User: The target is a MarR family transcriptional regulator from Micrococcaceae: MSTEPKPGRNLSAAALRELQDAFGAASAELARRMAMNSTDALAIEYIALSATALSPGELGERLAITRSSTTEVIDRLVAAGHVERIRDERDRRRFRLIPTAQAKNRVRAEISPLVGALNEASAGFSSSERLAISTYLDRVIDAYRGFASEAPQADG
The starting design is a 63-residue minibinder: SPSYFGPQLFAYLIYREQREEIEERAEREGGLTPEEEEIDLRLAEALYRLGLAFAEAMRRFRR

The two are predicted to dock like this:
Amino acid sequence: MSTEPKPGRNLSAAALRELQDAFGAASAELARRMAMNSTDALAIEYIALSATALSPGELGERLAITRSSTTEVIDRLVAAGHVERIRDERDRRRFRLIPTAQAKNRVRAEISPLVGALNEASAGFSSSERLAISTYLDRVIDAYRGFASEAPQADG
Amino acid sequence: SPSYFGPQLFAYLIYREQREEIEERAEREGGLTPEEEEIDLRLAEALYRLGLAFAEAMRRFRR
């Protein structure tokens, strides 16, 4: 329709910028509902995504904060019911960190409407169209990862 | 601009929720057709991976 913006290369860039902003806003809102500041949210990400349960020392290293600040983060996450301490299998005098079932269930409840909306958003497309969208997203991801993984250069 | 420190958690949780719901439904009721389930999961996974890519790019600029 003549009332819409002209299609083109600028529209694609604008759409990605808007998606990035929307993604960040949604992530920030979920963290707010879970009573987490940005440090706490990053901490639980590291804890939830680690292949092995992290120690407090490992968490502090990844957050790049002091030991006392790490303890404060851990204490808040445990007090909020988001993280629990389990004994280290190698040294039972130490502990490791895992997400709680309570946190997992709470997040499921909070994001359920968004998951539904995302499923509805794709429902209007054919299978071939969904595949094309997925392929485009894969290529965008590869571009960002390629940029981020290159050795630093005078690229600006 | 929104913080990039949370995108991995949000994207990860969307992916996991969709996968868990589909698997539970399939166990109870026979589930959706495999092709449509795979395509929906693919889009959800792509969004998760995009969130991780955004966060990685932002960490590079912060340092």
How does it sit?

Model: It lays two helices against the target. On the first, Phe10 nestles among target Phe23, Ala26, Ser27, Leu30 and Leu114, while Glu17 pairs with target Arg108. The second follows the target from Ser127 onward, with binder Asp40 and Arg49 forming salt bridges to target Arg130 and Asp138. All structures and binding outcomes here are computed, and none comes from measurement.

User: What does M58I do?

Model: It is predicted to boost binding greatly and becomes the incumbent. Met58, on the second helix, has no stable contact, whereas isoleucine meets target Phe23. The binder's opening loop also resettles: Tyr4 reaches target Ala28, and Phe5 hydrogen-bonds through its backbone to target Ser27. Contacts with target Tyr144 and Ala148 are lost, so the branched side chain may help by favoring a different seating.

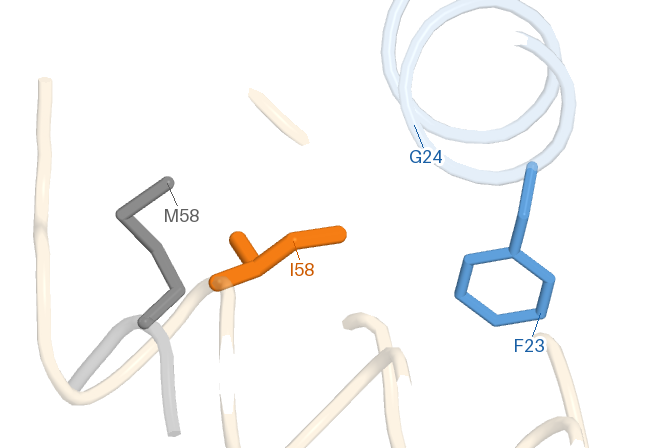
M58I near target Phe23 and Gly24, with the old side chain gray, the new one orange and target residues blue. Throughout, dashed lines are the polar contacts of just the one model drawn; the text goes by what most predictions agree on, which may be fewer bonds.

User: And A53R?

Model: The modelled interface deteriorates sharply, with no reliable pose. Binder Ala53 only grazes target Arg145, so a long, positive side chain may be poorly accommodated there.

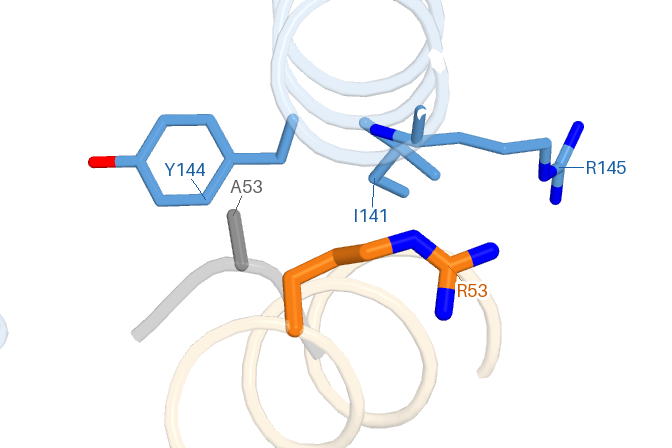
A53R with target Ile141, Tyr144 and Arg145.

User: What about Y12R, on the first helix?

Model: It is predicted to be tolerated, without gain. Arginine rests against target Leu49 as tyrosine does, suggesting that its carbon chain can stand in for the ring.

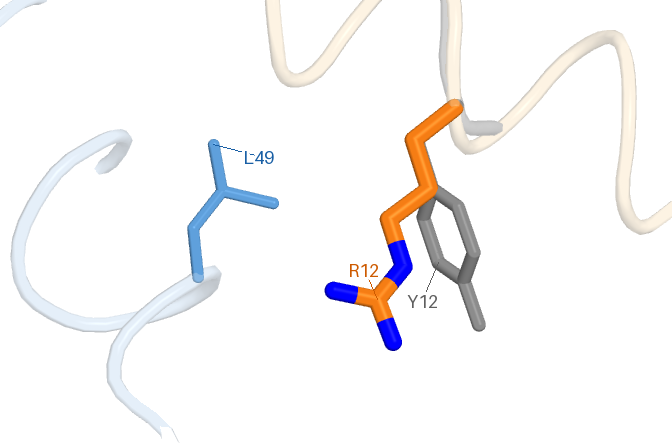
Y12R beside target Leu49.

User: How does F5L+A11V fare?

Model: This variant is a far poorer predicted binder and has no dependable pose. In the incumbent, Phe5 sits among target Leu30, Ala31, Met34, Met36 and Val107, and Ala11 touches target Phe23. Leucine may underfill that hydrophobic pocket, or valine may crowd Phe23.

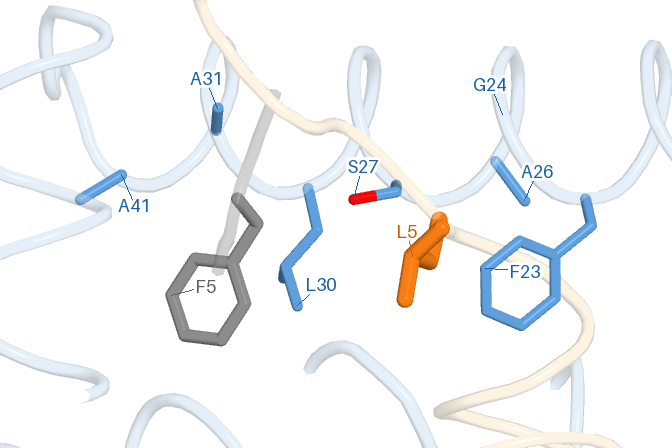
F5L near target Ser27, Leu30 and Ala31.

User: What happens with L43H?

Model: Predicted binding holds steady. Binder Leu43 touches target Arg130, Ile133 and Ser134, while the more polar histidine keeps only Ile133. The other contacts seem dispensable.

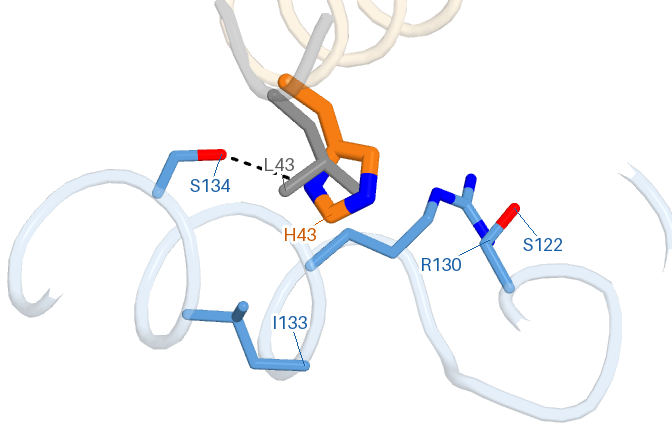
L43H with target Arg130, Ile133 and Ser134.

User: And Q18M?

Model: The modelled interface is about as good as before. Binder Gln18 skims target Val115, Leu118 and Asn119. Methionine settles against them, but the added hydrophobic contact brings no evident benefit.

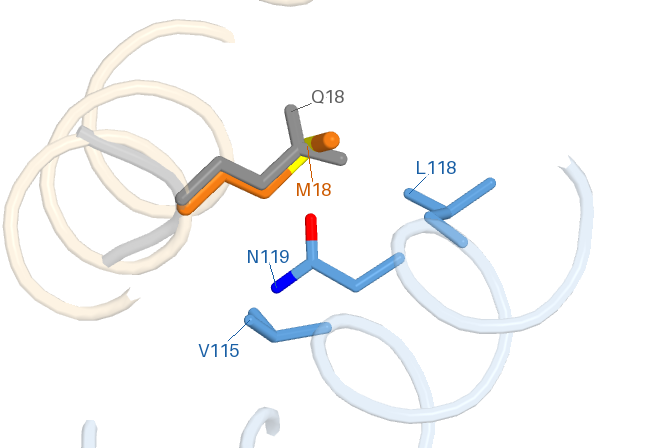
Q18M facing target Val115, Leu118 and Asn119.

User: What of P2H+L47V?

Model: The pair is predicted to be tolerated. Either residue at binder position 2 only brushes target Ser38. The shorter Val47 draws back from target Leu137, and binder Gln8 loses target Leu49, at no apparent cost.

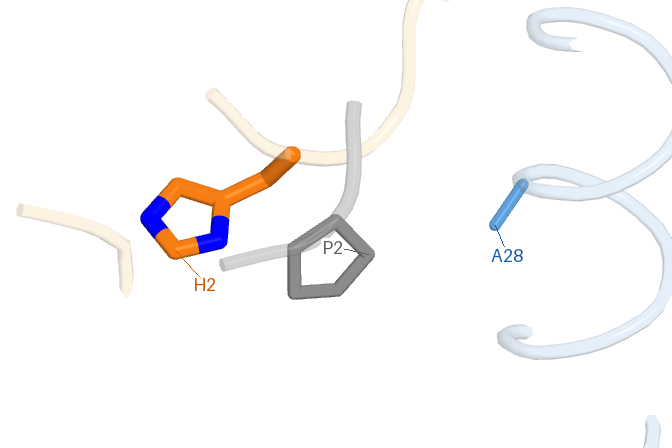
P2H with target Ala28.

User: How about L9R+E21D?

Model: Predicted binding is essentially unchanged. Binder Leu9 lies against target Ile44, Glu45, Ala48 and Leu49. Arginine trades this for a salt bridge with Glu45, which may compensate. Binder position 21 stays at the fringe of target Asn119.

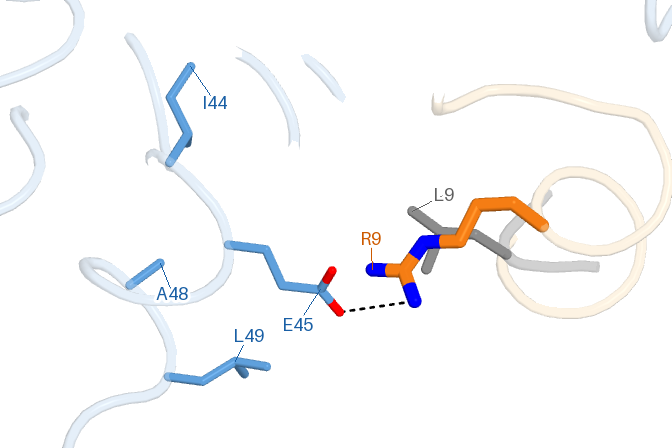
L9R with target Ile44, Glu45, Ala48 and Leu49.

User: And G6R, in the opening loop?

Model: It is predicted to be tolerated. Glycine lies just within reach of target Ala41 and Glu45, and arginine finds no lasting partner. The loop loses some contacts while the first helix gains target Val107 and Ile111, perhaps an even exchange.

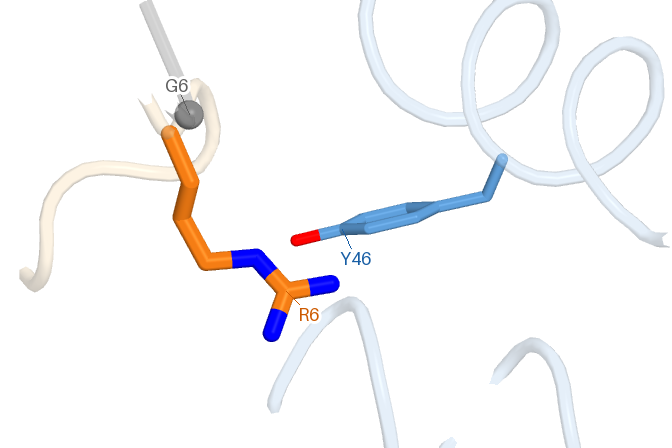
G6R with target Tyr46.

User: What does E36N+A53D do?

Model: It is predicted to impair binding severely. Yet binder Asn36 gains a hydrogen bond to target Ser127, and Asp53 a salt bridge to target Arg145. The opening loop does lose its Ala28 contact and a Ser27 hydrogen bond on the target, but tolerated variants lose those too, so the contacts leave the drop unexplained. Position 53 may simply need to stay small and neutral, though Asn36 could also be responsible.

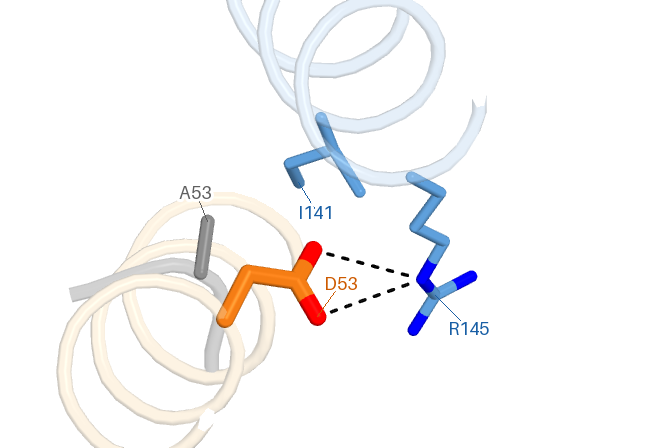
A53D with target Ile141 and Arg145.

User: And S3V+P7L?

Model: This is predicted to improve binding, and it becomes the incumbent. Val3 keeps target Asn37 but gives up serine's hydrogen bond to target Ser38. At the start of the first helix, Leu7 meets target Phe23, which proline only grazes, and hydrogen-bonds through its backbone to target Glu45. Binder Ile58 shifts from Phe23 to target Gln20. Leucine supplies the backbone NH that proline lacks, a plausible benefit, but neither swap is tested alone.

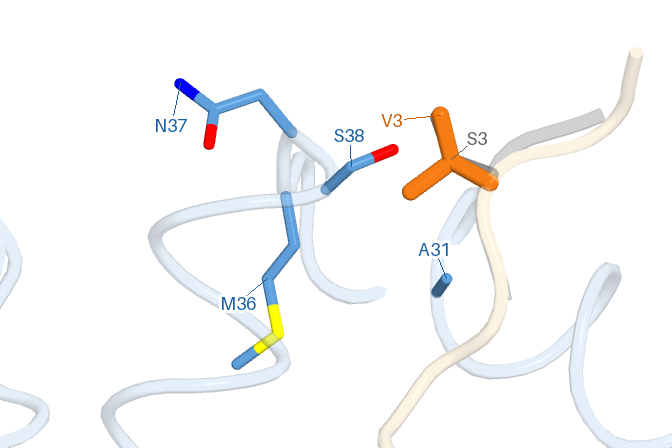
S3V with target Ala31, Met36, Asn37 and Ser38.

User: What about G6P?

Model: The modelled interface is no better or worse. Proline reaches target Met36, Ala41, Ile44 and Glu45, far beyond glycine's light touch. However, binder Leu7 loses target Phe23 and binder Leu9 loses Ile44 and Glu45, possibly cancelling the gain.

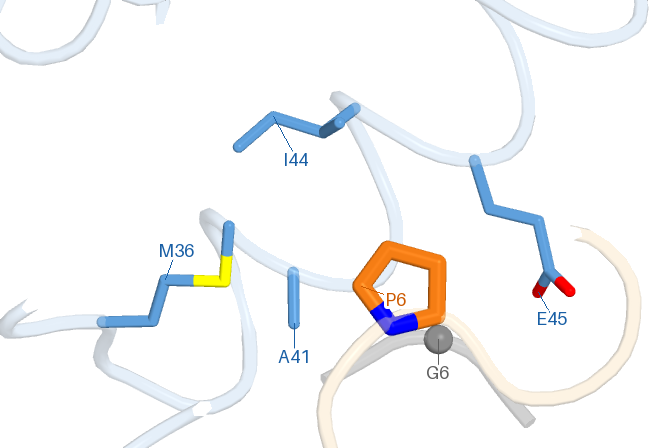
G6P among target Met36, Ala41, Ile44 and Glu45.

User: How does Q8F fare?

Model: It is predicted to be highly damaging, leaving no trustworthy pose. Binder Gln8 hydrogen-bonds to target Glu45 through its backbone, which phenylalanine could also do. The ring's bulk or hydrophobicity may therefore unsettle the start of the helix.

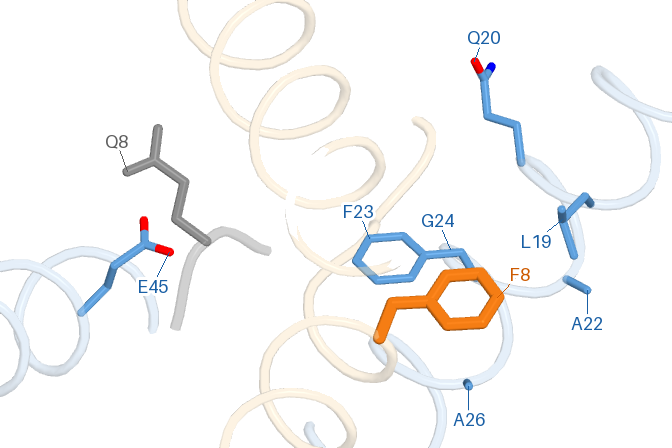
Q8F with target Phe23, Ala26 and Glu45.

User: And G51A?

Model: Predicted binding stays level. The added methyl group on the second helix firms up a faint contact with target Phe23, so there appears to be room but little to gain.

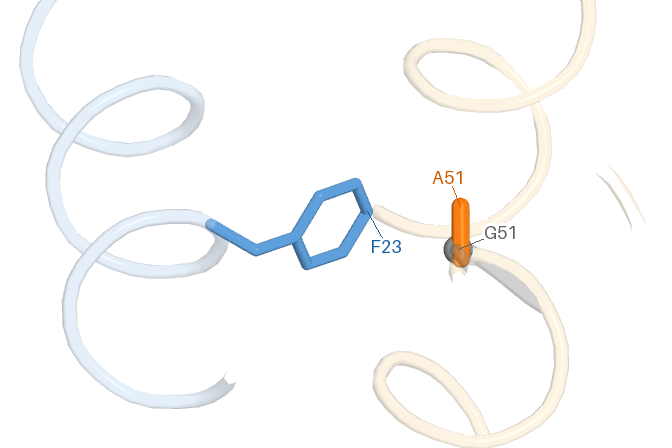
G51A beside target Phe23.

User: What happens with E17T+A55N?

Model: It is predicted to diminish binding. Thr17 keeps target Val115 but, being short and neutral, loses the salt bridge to target Arg108. Asn55 gives up alanine's slight contact with target Phe23. The lost charge pair is the likelier cause, though the swaps are not separated.

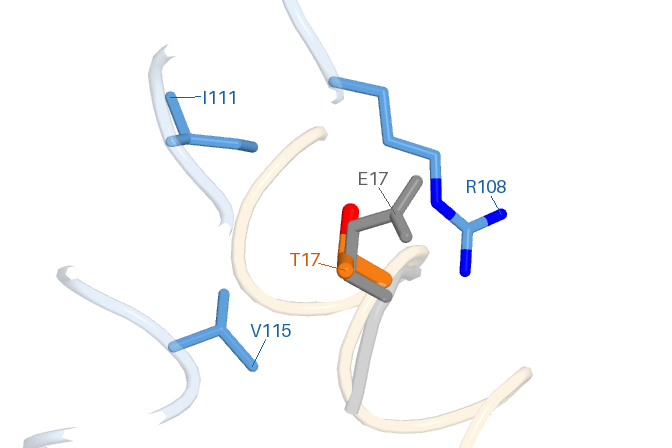
E17T with target Arg108, Ile111 and Val115.

User: What does Q18M do on the current incumbent?

Model: Again it is predicted to be tolerated, with no advantage. Methionine now engages only target Leu118, and binder Glu21 gains a hydrogen bond to target Asn119. This patch seems to offer little reward.

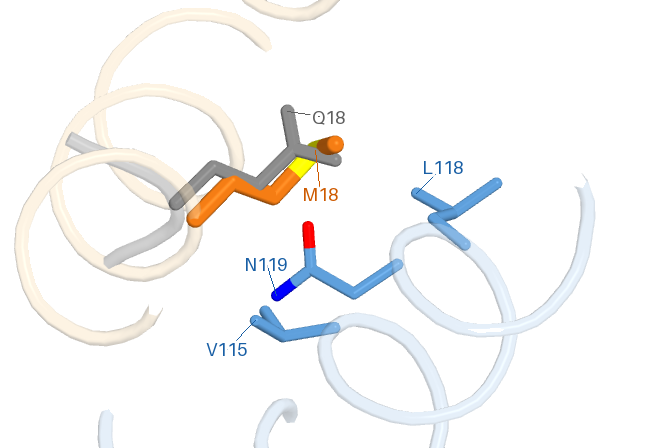
Q18M near target Val115, Leu118 and Asn119.

User: How about F5V+D40Q?

Model: The modelled interface deteriorates badly. Val5 leaves phenylalanine's pocket for target Ala41 and Leu42, losing the backbone bonds to target Ser27. Gln40 reduces the salt bridge with target Arg130 to a hydrogen bond. Both variants that shrink binder Phe5 suffer, which points to the ring, but each carries a second swap.

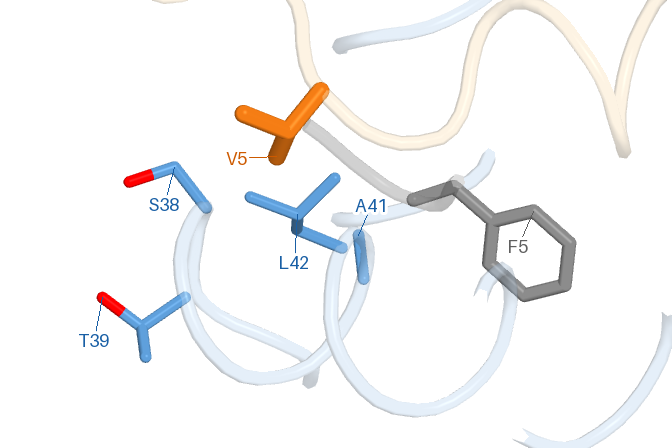
F5V with target Ser38, Thr39, Ala41 and Leu42.

User: And R59K?

Model: It is predicted to be tolerated. Lysine preserves the binder's salt bridge to target Glu45, so either positive side chain seems to serve.

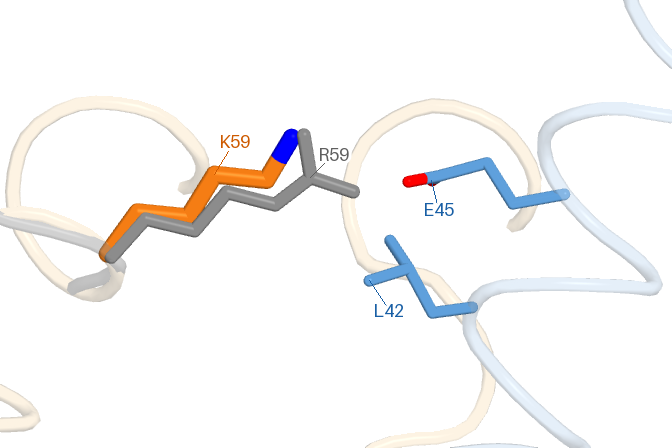
R59K with target Leu42 and Glu45.

User: What of L9Y+F54Y?

Model: It is a much poorer predicted binder, with no credible pose. Binder position 9 accepts flexible arginine, but a rigid ring may not fit between target Ile44 and Leu49. Binder Phe54 lies against target Leu19, Gln20 and Phe23, where an added hydroxyl might be buried without a partner. Either could be responsible.

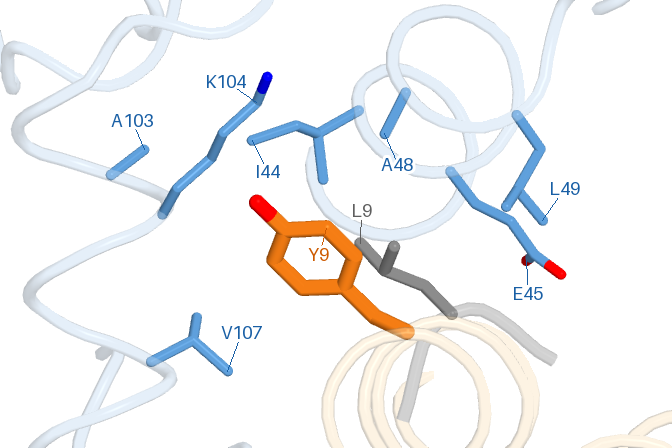
L9Y with target Ile44, Glu45, Ala48 and Leu49.

User: Which design comes out best?

Model: The one carrying S3V+P7L+M58I, a far better predicted binder than the start, with a confidently modelled interface: SPVYFGLQLFAYLIYREQREEIEERAEREGGLTPEEEEIDLRLAEALYRLGLAFAEAIRRFRR

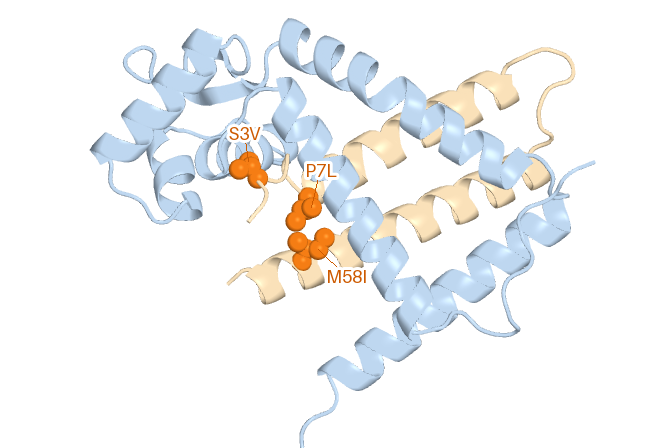
The final complex, with the target pale blue, the binder pale orange and side chains that differ from the start as orange spheres.

User: So what does this target want from a binder?

Model: The predictions favor hydrophobic side chains around target Phe23, supplied by binder Leu7, Phe10, Ala11 and Phe54, with branched Ile58 nearby. They favor an aromatic ring at binder position 5, in the pocket by target Leu30 and Met34, and backbone hydrogen bonds to target Ser27 and Glu45. The best design also keeps acids at 17 and 40 for target Arg108 and Arg130, and bases at 49 and 59 for target Asp138 and Glu45.

Binder positions 6, 12, 18 and 43 accept some variety without predicted gain. The clearest things to avoid are phenylalanine at 8 and arginine at 53. Paired swaps also warn, less certainly, against shrinking Phe5, removing the charge at 17, or placing aspartate at 53 or tyrosine at 9 or 54.